User: Which surface of the Leptospira HIT domain-containing protein does this nanobody cover?

Target: MSDCTICNFHQSCDFSEILVRFGEFSVRHSEEEKKLKGYLYIEPRPHWTSYLDWSQESFLDFGKALEFATNWIYKNHSPVKIYTVTVSEMVPHMHFHLIPRYSDDLKGIDYIKLALQGKLSEDHSIRDL

Starting nanobody: QWQLVESGGGLVQAGGSLRLSCTASGFTSPPNFMGWYRQTAGNEREWVAWIFRDGKAFYADSVKGRFTISRDNAKNTVYLQMNSLKPEDTAVYYCAAVQFRPGERFFKQYWGQGTPVTVSS

Predicted structure:
């Protein structure tokens, strides 16, 4: 809706900002402020706040979006792993973070927290921001 | 100077076939992804297909099984073979290419001028 940043993005975005669309799901790049190569979002266009809003078809479409997004990240950036994260508390409009990990010296939850905060660097390691 | 030049559009009867081509120039290496979008009258431009440099391809549901995307990296050219065409495939077809800018996290998307395709009943 008008107070939802994700709804507003999909109402006003240029079509070139969307990599693919399967049903209601779009794959797009994260904001520059995240400072991490290959960080993608998968987002439904409708303001869905619960999995109960999804149809069976939408779950299948999400799978197609996930397949594309993971291929895109691995083939372009060769991360060691991709974390798929959804919390959607601050912004209730459901959204899925695809967060590539490039380094072995920081991983898991600690890496994810830094990625979400925009505190990781492009060179695949944690550095001072 | 970056350029994408489409060709191969035209008029074809329903059930027929058409092959679109798009040649990229001004790139130092083959673009990471090349693909096609289309725009029907009165609607927004929609994604049709992408092909990665290694040949892995993805298709919009509306064209899967009827369209085949391929590329020739030596010629920096992408092809869209369109079979079993329907009147609803009538659109302007735009070539797209994706290349990362050095030192940046997001892609730069490049567009052709478009090639019109009309599928008559």
């Amino acid at each position: 809706m008008s107070d939802c940043t994700i709804c507003n993005f999909h109402q006003s975005c240029d079509f070139s900002e969307i990599l693919v669309r399967f049903g209601e799901f779009s794959v797009r790049h994260s904001e520059e402020e995240k400072k991490l190569k290959g960080y993608l979002y998968i987002e439904p266009r409708p303001h869905w706040t619960s999995y109960l809003d999804w149809s069976q078809e939408s779950f299948l479409d999400f799978g197609k979006a996930l397949e594309f997004a993971t291929n895109w990240i691995y083939k372009n950036h060769s991360p060691v792993k991709i974390y798929t994260v959804t919390v959607s508390e601050m912004v209730p409009h459901m959204h899925f973070h695809l967060i590539p990990r490039y380094s072995d010296d920081l991983k898991g939850i600690d890496y994810i927290k830094l990625a979400l905060q925009g505190k990781l660097s492009e060179d695949h390691s944690i550095r001072d921001l | 100077q970056w350029q994408l030049v489409e060709s191969g559009g035209g008029l074809v009867q329903a059930g027929g076939s058409l092959r679109l081509s798009c040649t990229a120039s001004g790139f130092t290496s083959p673009p990471n992804f090349m693909g096609w979008y289309r725009q029907t009258a009165g609607n927004e431009r929609e994604w049709v297909a992408w092909i990665f440099r290694d040949g892995k391809a993805f298709y919009a549901d509306s064209v899967k099984g009827r369209f085949t995307i391929s590329r020739d990296n030596a010629k920096n050219t992408v092809y869209l073979q369109m079979n079993s065409l329907k009147p609803e495939d009538t659109a302007v077809y735009y070539c797209a290419a994706v290349q990362f800018r050095p030192g940046e996290r997001f892609f730069k998307q490049y567009w052709g001028q478009g090639t019109p395709v009309t599928v008559s009943s």

Advisor: It covers a helical face around target Phe68, Trp72 and Lys75, the stretch from Phe15 to Phe22, and a patch near His29 and Glu32. All structures and outcomes here are computed, not measured. Numbering is sequential along each chain, without an antibody scheme, and the reference is the best design so far.

User: Binder Arg105 in CDR3 only grazes the target, around Lys35 and Lys37. How would p.Arg105Ile fare?

Advisor: Likely worse than the reference. Isoleucine rests against both lysines and target Ser125 through Arg127, so added contact alone apparently isn't enough.

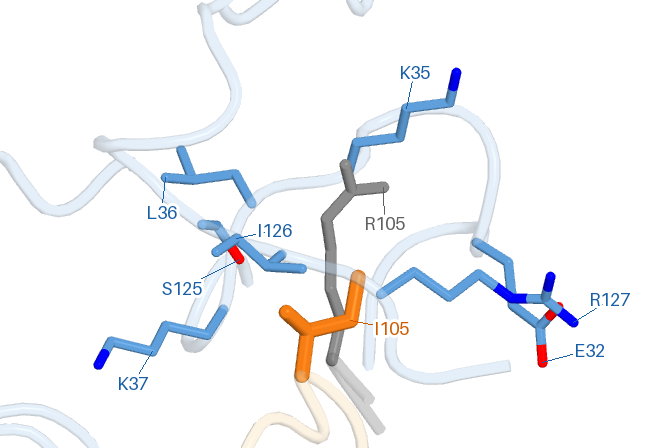
p.Arg105Ile near target Lys35, Lys37 and Ile126, with the old side chain gray, the new orange and target residues blue. In every panel, a dashed line is a polar contact in that particular model; the text counts only contacts that most of the models share.

User: Binder Trp50 in CDR2 touches target Phe68 and hydrogen-bonds to Leu19's backbone. Does p.Trp50Met hold on more tightly?

Advisor: Seemingly not; its predicted grip stays similar. Methionine keeps the Phe68 contact. Binder positions 50 and 32 lose their hydrogen bonds, perhaps offset by a new one from binder Trp47 to target Arg21's backbone.

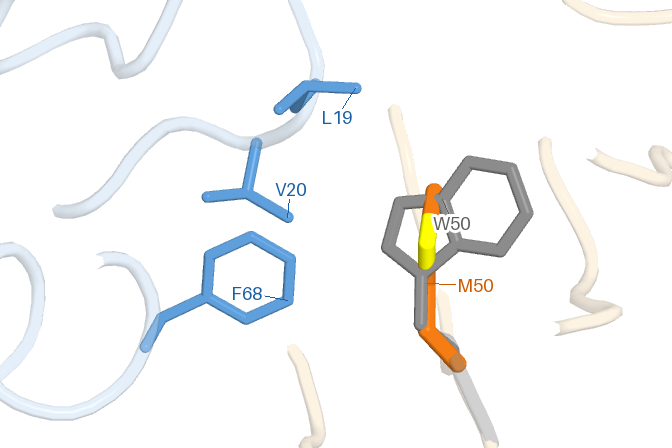
p.Trp50Met beside target Leu19, Val20 and Phe68.

User: Binder Asn32 in CDR1 hydrogen-bonds to target Asn76, and CDR2's Phe58 lies against target Glu67, Phe68 and Asn71. Is p.Asn32Arg/p.Phe58Leu less sticky?

Advisor: Yes, far less sticky in the prediction, with no reliable placement on the target. Losing the ring may matter, but this pair cannot separate the two effects.

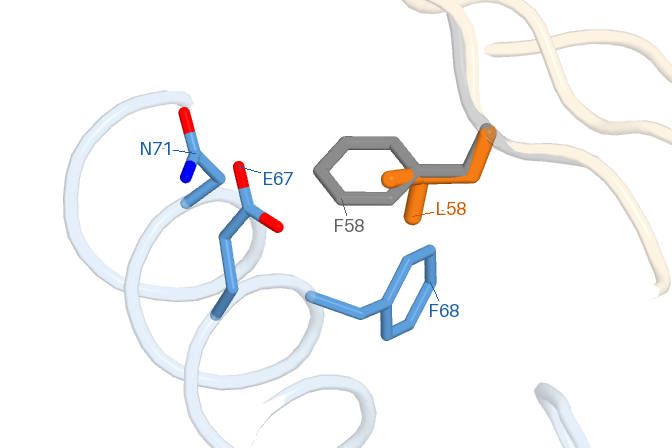
p.Phe58Leu laid onto the reference pose, with target Glu67, Phe68 and Asn71.

User: Is p.Phe58Asn alone, replacing that same ring on the helix, an improvement?

Advisor: No, it's a large predicted step backward, and the binding geometry becomes uncertain. A small polar amide probably cannot replace a broad aromatic face.

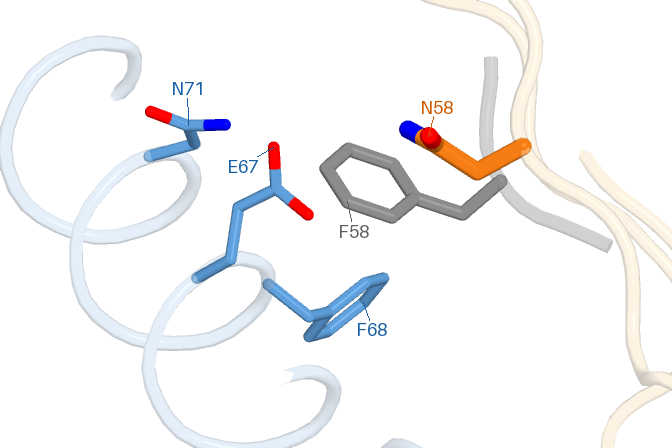
p.Phe58Asn beside target Glu67, Phe68 and Asn71.

User: Binder Phe52 in CDR2 nestles among target Phe68, Asn71, Trp72 and Lys75, while binder Arg105 makes only glancing contact. Is binding lower or higher after p.Phe52Thr/p.Arg105Tyr?

Advisor: Much lower, as modelled, with no dependable pose. Threonine may leave the ring's space underfilled, though the tyrosine could also contribute.

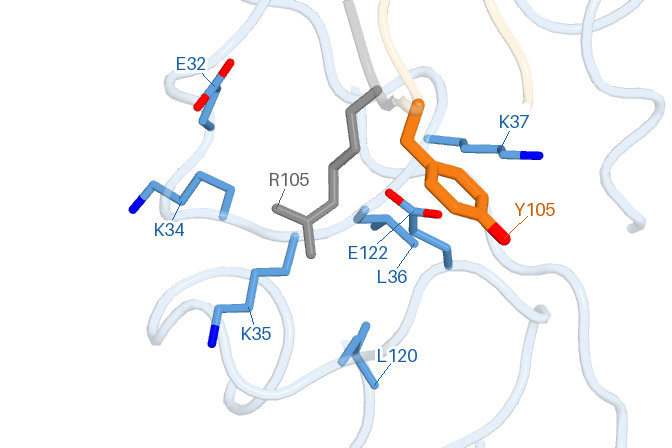
p.Arg105Tyr laid onto the reference pose, near target Lys35, Lys37 and Glu122.

User: Binder Asn32 bonds to target Asn76, and binder Phe107 in CDR3 presses against target Leu19 and His29. Will p.Asn32Val/p.Phe107Val let the binder engage more strongly?

Advisor: No, far less strongly, by prediction. Val32 has no stable target contact, Val107 only skims target His29 and Trp72, and binder Trp111 leaves target Phe15. The lost hydrogen bond and the lost ring may both matter, but neither substitution is isolated.

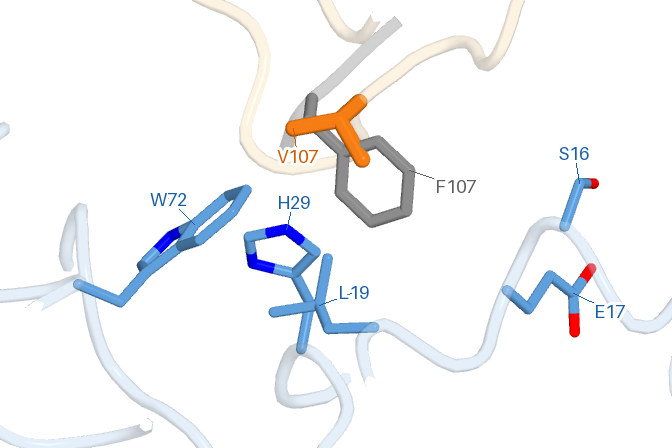
p.Phe107Val near target Leu19, His29 and Trp72.

User: Binder Glu104 in CDR3 has no lasting target contact. How would p.Glu104Asn fare?

Advisor: Likely on par with the reference. Asparagine merely brushes target Lys37, suggesting this position contributes little.

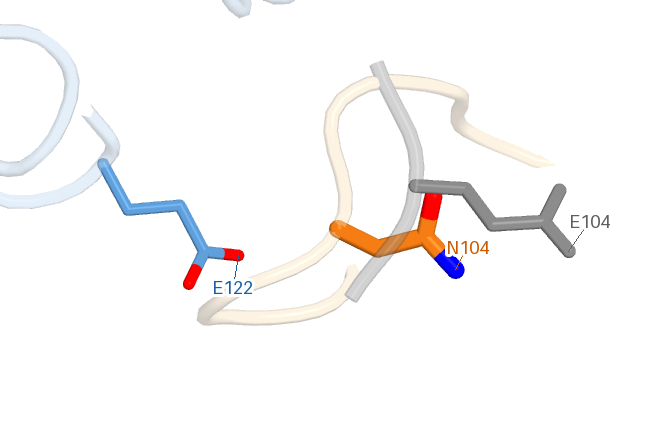
p.Glu104Asn with target Glu122.

User: Binder Phe106 in CDR3 leans on target His29 and Glu32. Does p.Phe106Arg hold on more tightly?

Advisor: Seemingly yes; its predicted grip tightens, so it is carried forward. Arginine lies along Glu32 and forms a salt bridge with it; a positive charge plausibly suits this acidic neighbor better than a neutral ring.

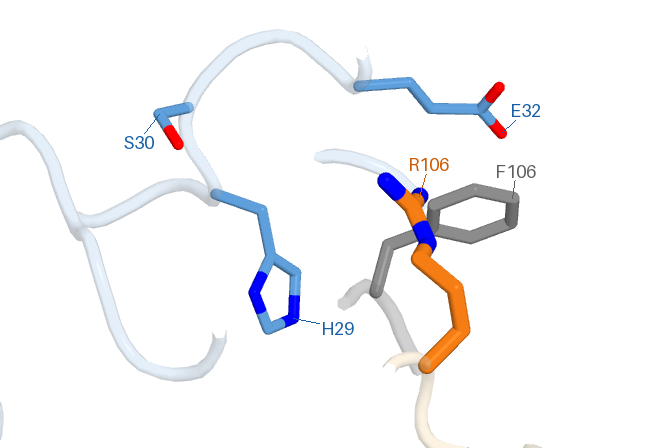
p.Phe106Arg beside target His29, Ser30 and Glu32.

User: Binder Asp54 in CDR2 makes a salt bridge with target Lys75. With p.Asp54Gln, does the binder become less sticky?

Advisor: Yes, far less sticky, as computed, and no trustworthy pose emerges. Glutamine is longer and neutral, so the missing charge pair is a likely cause.

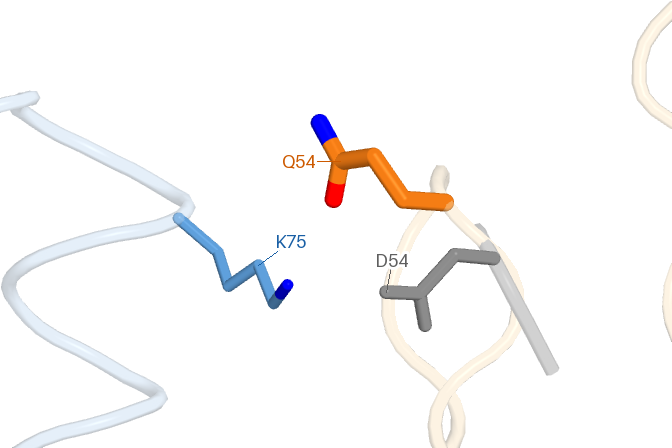
p.Asp54Gln beside target Lys75.

User: Binder Phe58 still covers target Glu67, Phe68 and Asn71. Is p.Phe58Tyr an improvement?

Advisor: No, it is predicted to be on par, and phenylalanine stays. Tyrosine keeps ring contact and hydrogen-bonds to Glu67 and Asn71, while binder Arg106 loses its salt bridge. The ring appears to be what counts.

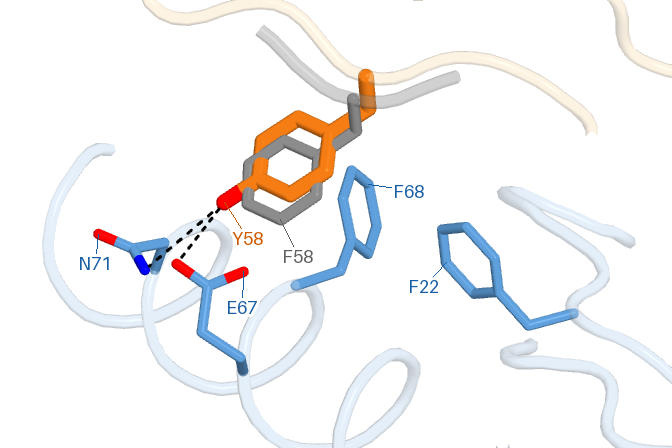
p.Phe58Tyr among target Phe22, Glu67, Phe68 and Asn71.

User: Binder Tyr59 in CDR2 skims target Phe22, and binder Arg105 now forms a salt bridge with target Glu122. Is binding lower or higher after p.Tyr59Ser/p.Arg105His?

Advisor: Lower, as modelled. Serine still skims Phe22, and histidine meets target Lys35 instead of Glu122. Binder Arg106 loses its bridge and binder Phe100 leaves target Asn76. These losses may add up, but neither substitution can be singled out.

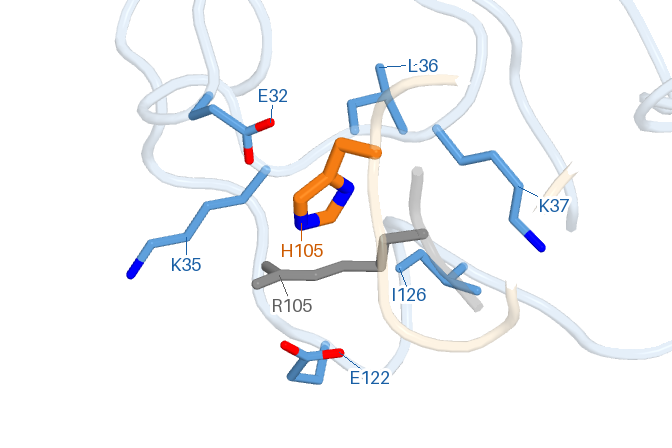
p.Arg105His near target Glu32, Lys35 and Glu122.

User: Binder Phe52 contacts target Phe68, Asn71 and Lys75, and binder Asp54 pairs with that lysine. Will p.Phe52Ser/p.Asp54Leu let the binder engage more strongly?

Advisor: No, far less strongly, as computed, with no settled placement. Both the ring and the charge disappear, and p.Asp54Gln suggests that losing the aspartate could suffice.

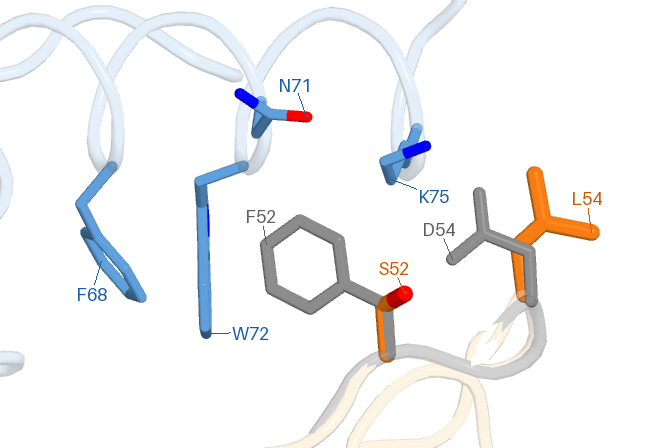
p.Phe52Ser/p.Asp54Leu laid onto the reference pose, with target Phe68, Asn71, Trp72 and Lys75.

User: Binder Asn32 bonds to target Asn76, and binder Arg105 pairs with target Glu122. How would p.Asn32Asp/p.Arg105Ile fare?

Advisor: Likely better than the reference, and both substitutions are kept. Aspartate hardly reaches Asn76, isoleucine sits against target Lys35 and Ile126, and binder Arg106 switches its bridge from target Glu32 to Glu17. Since p.Arg105Ile alone fares worse in the starting design, the predicted gain may depend on binder Asp32 or Arg106.

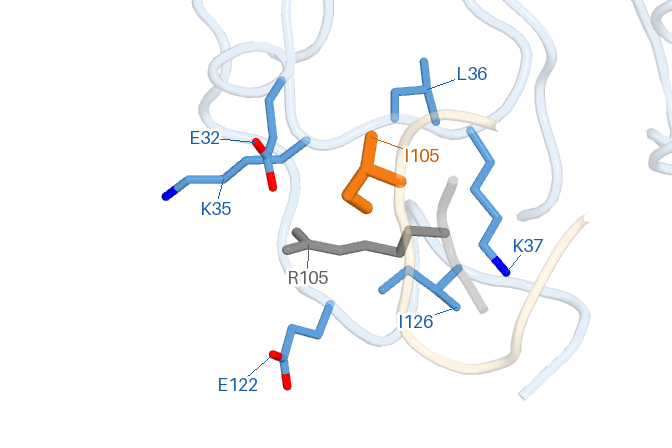
p.Arg105Ile near target Lys35, Glu122 and Ile126.

User: Binder Arg106 now pairs with target Glu17 and lies against His29 and Glu32. Does p.Arg106Asn hold on more tightly?

Advisor: Seemingly not; its modelled grip loosens. Asparagine only grazes target His29, Ser30 and Glu32, probably lacking both reach and charge.

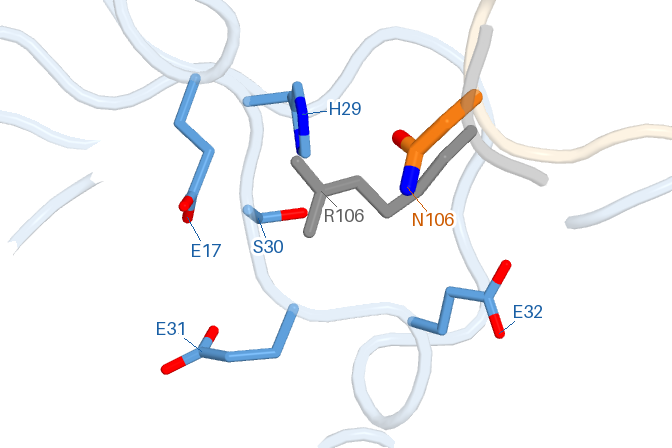
p.Arg106Asn near target Glu17, His29 and Glu32.

User: Is p.Arg106Gln, replacing the same bridging arginine with a longer amide than asparagine, less sticky?

Advisor: Yes, it is predicted to be less sticky than the reference. Glutamine reaches target Glu32 but cannot form a salt bridge. Phenylalanine and both amides trail arginine, which points to charge.

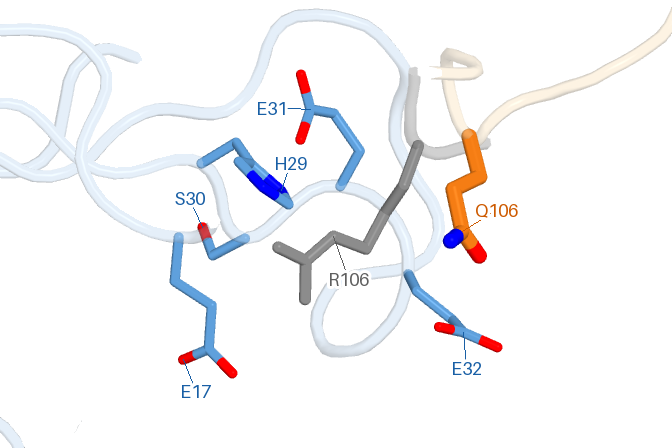
p.Arg106Gln near target Glu17, His29 and Glu32.

User: Binder Phe33 in CDR1 rests on target Trp72. Is p.Phe33Val an improvement?

Advisor: Yes, a predicted improvement, and valine is kept. It still touches Trp72, while binder Arg101 gains a backbone hydrogen bond to target Lys37. The smaller side chain may give CDR3 room to settle.

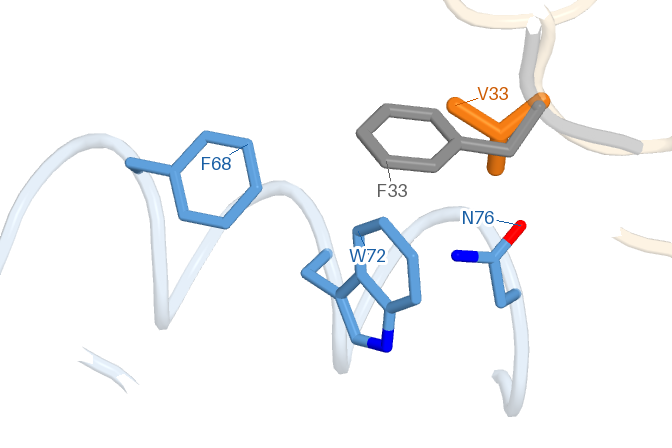
p.Phe33Val beside target Phe68, Trp72 and Asn76.

User: Which variant ranks best overall?

Advisor: The one carrying p.Asn32Asp/p.Phe33Val/p.Arg105Ile/p.Phe106Arg, predicted to bind far better than the start: QWQLVESGGGLVQAGGSLRLSCTASGFTSPPDVMGWYRQTAGNEREWVAWIFRDGKAFYADSVKGRFTISRDNAKNTVYLQMNSLKPEDTAVYYCAAVQFRPGEIRFKQYWGQGTPVTVSS

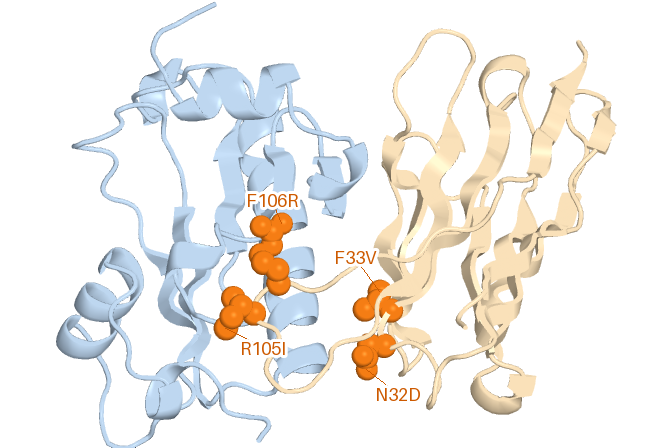
The whole final complex, target pale blue and binder pale orange, with substituted side chains as orange spheres.

User: What does this target want from a binder?

Advisor: The predictions favor aromatic rings at binder 58 and probably 52 against the target's Phe68 helix, aspartate at 54 facing target Lys75, and arginine at 106 near target Glu17 and Glu32. They prefer compact valine at binder 33 against target Trp72, and possibly a ring at 107 against target Leu19 and His29. Framework residues Tyr37, Arg45, Trp47 and Trp111 cover the target's Phe15 to Phe22 stretch, though no variant probes them. Binder 50 tolerates methionine and 104 asparagine, while isoleucine at 105 may depend on context. The predictions argue against neutralizing binder 54 or 106, or removing the ring at 58 and, less certainly, those at 52 and 107.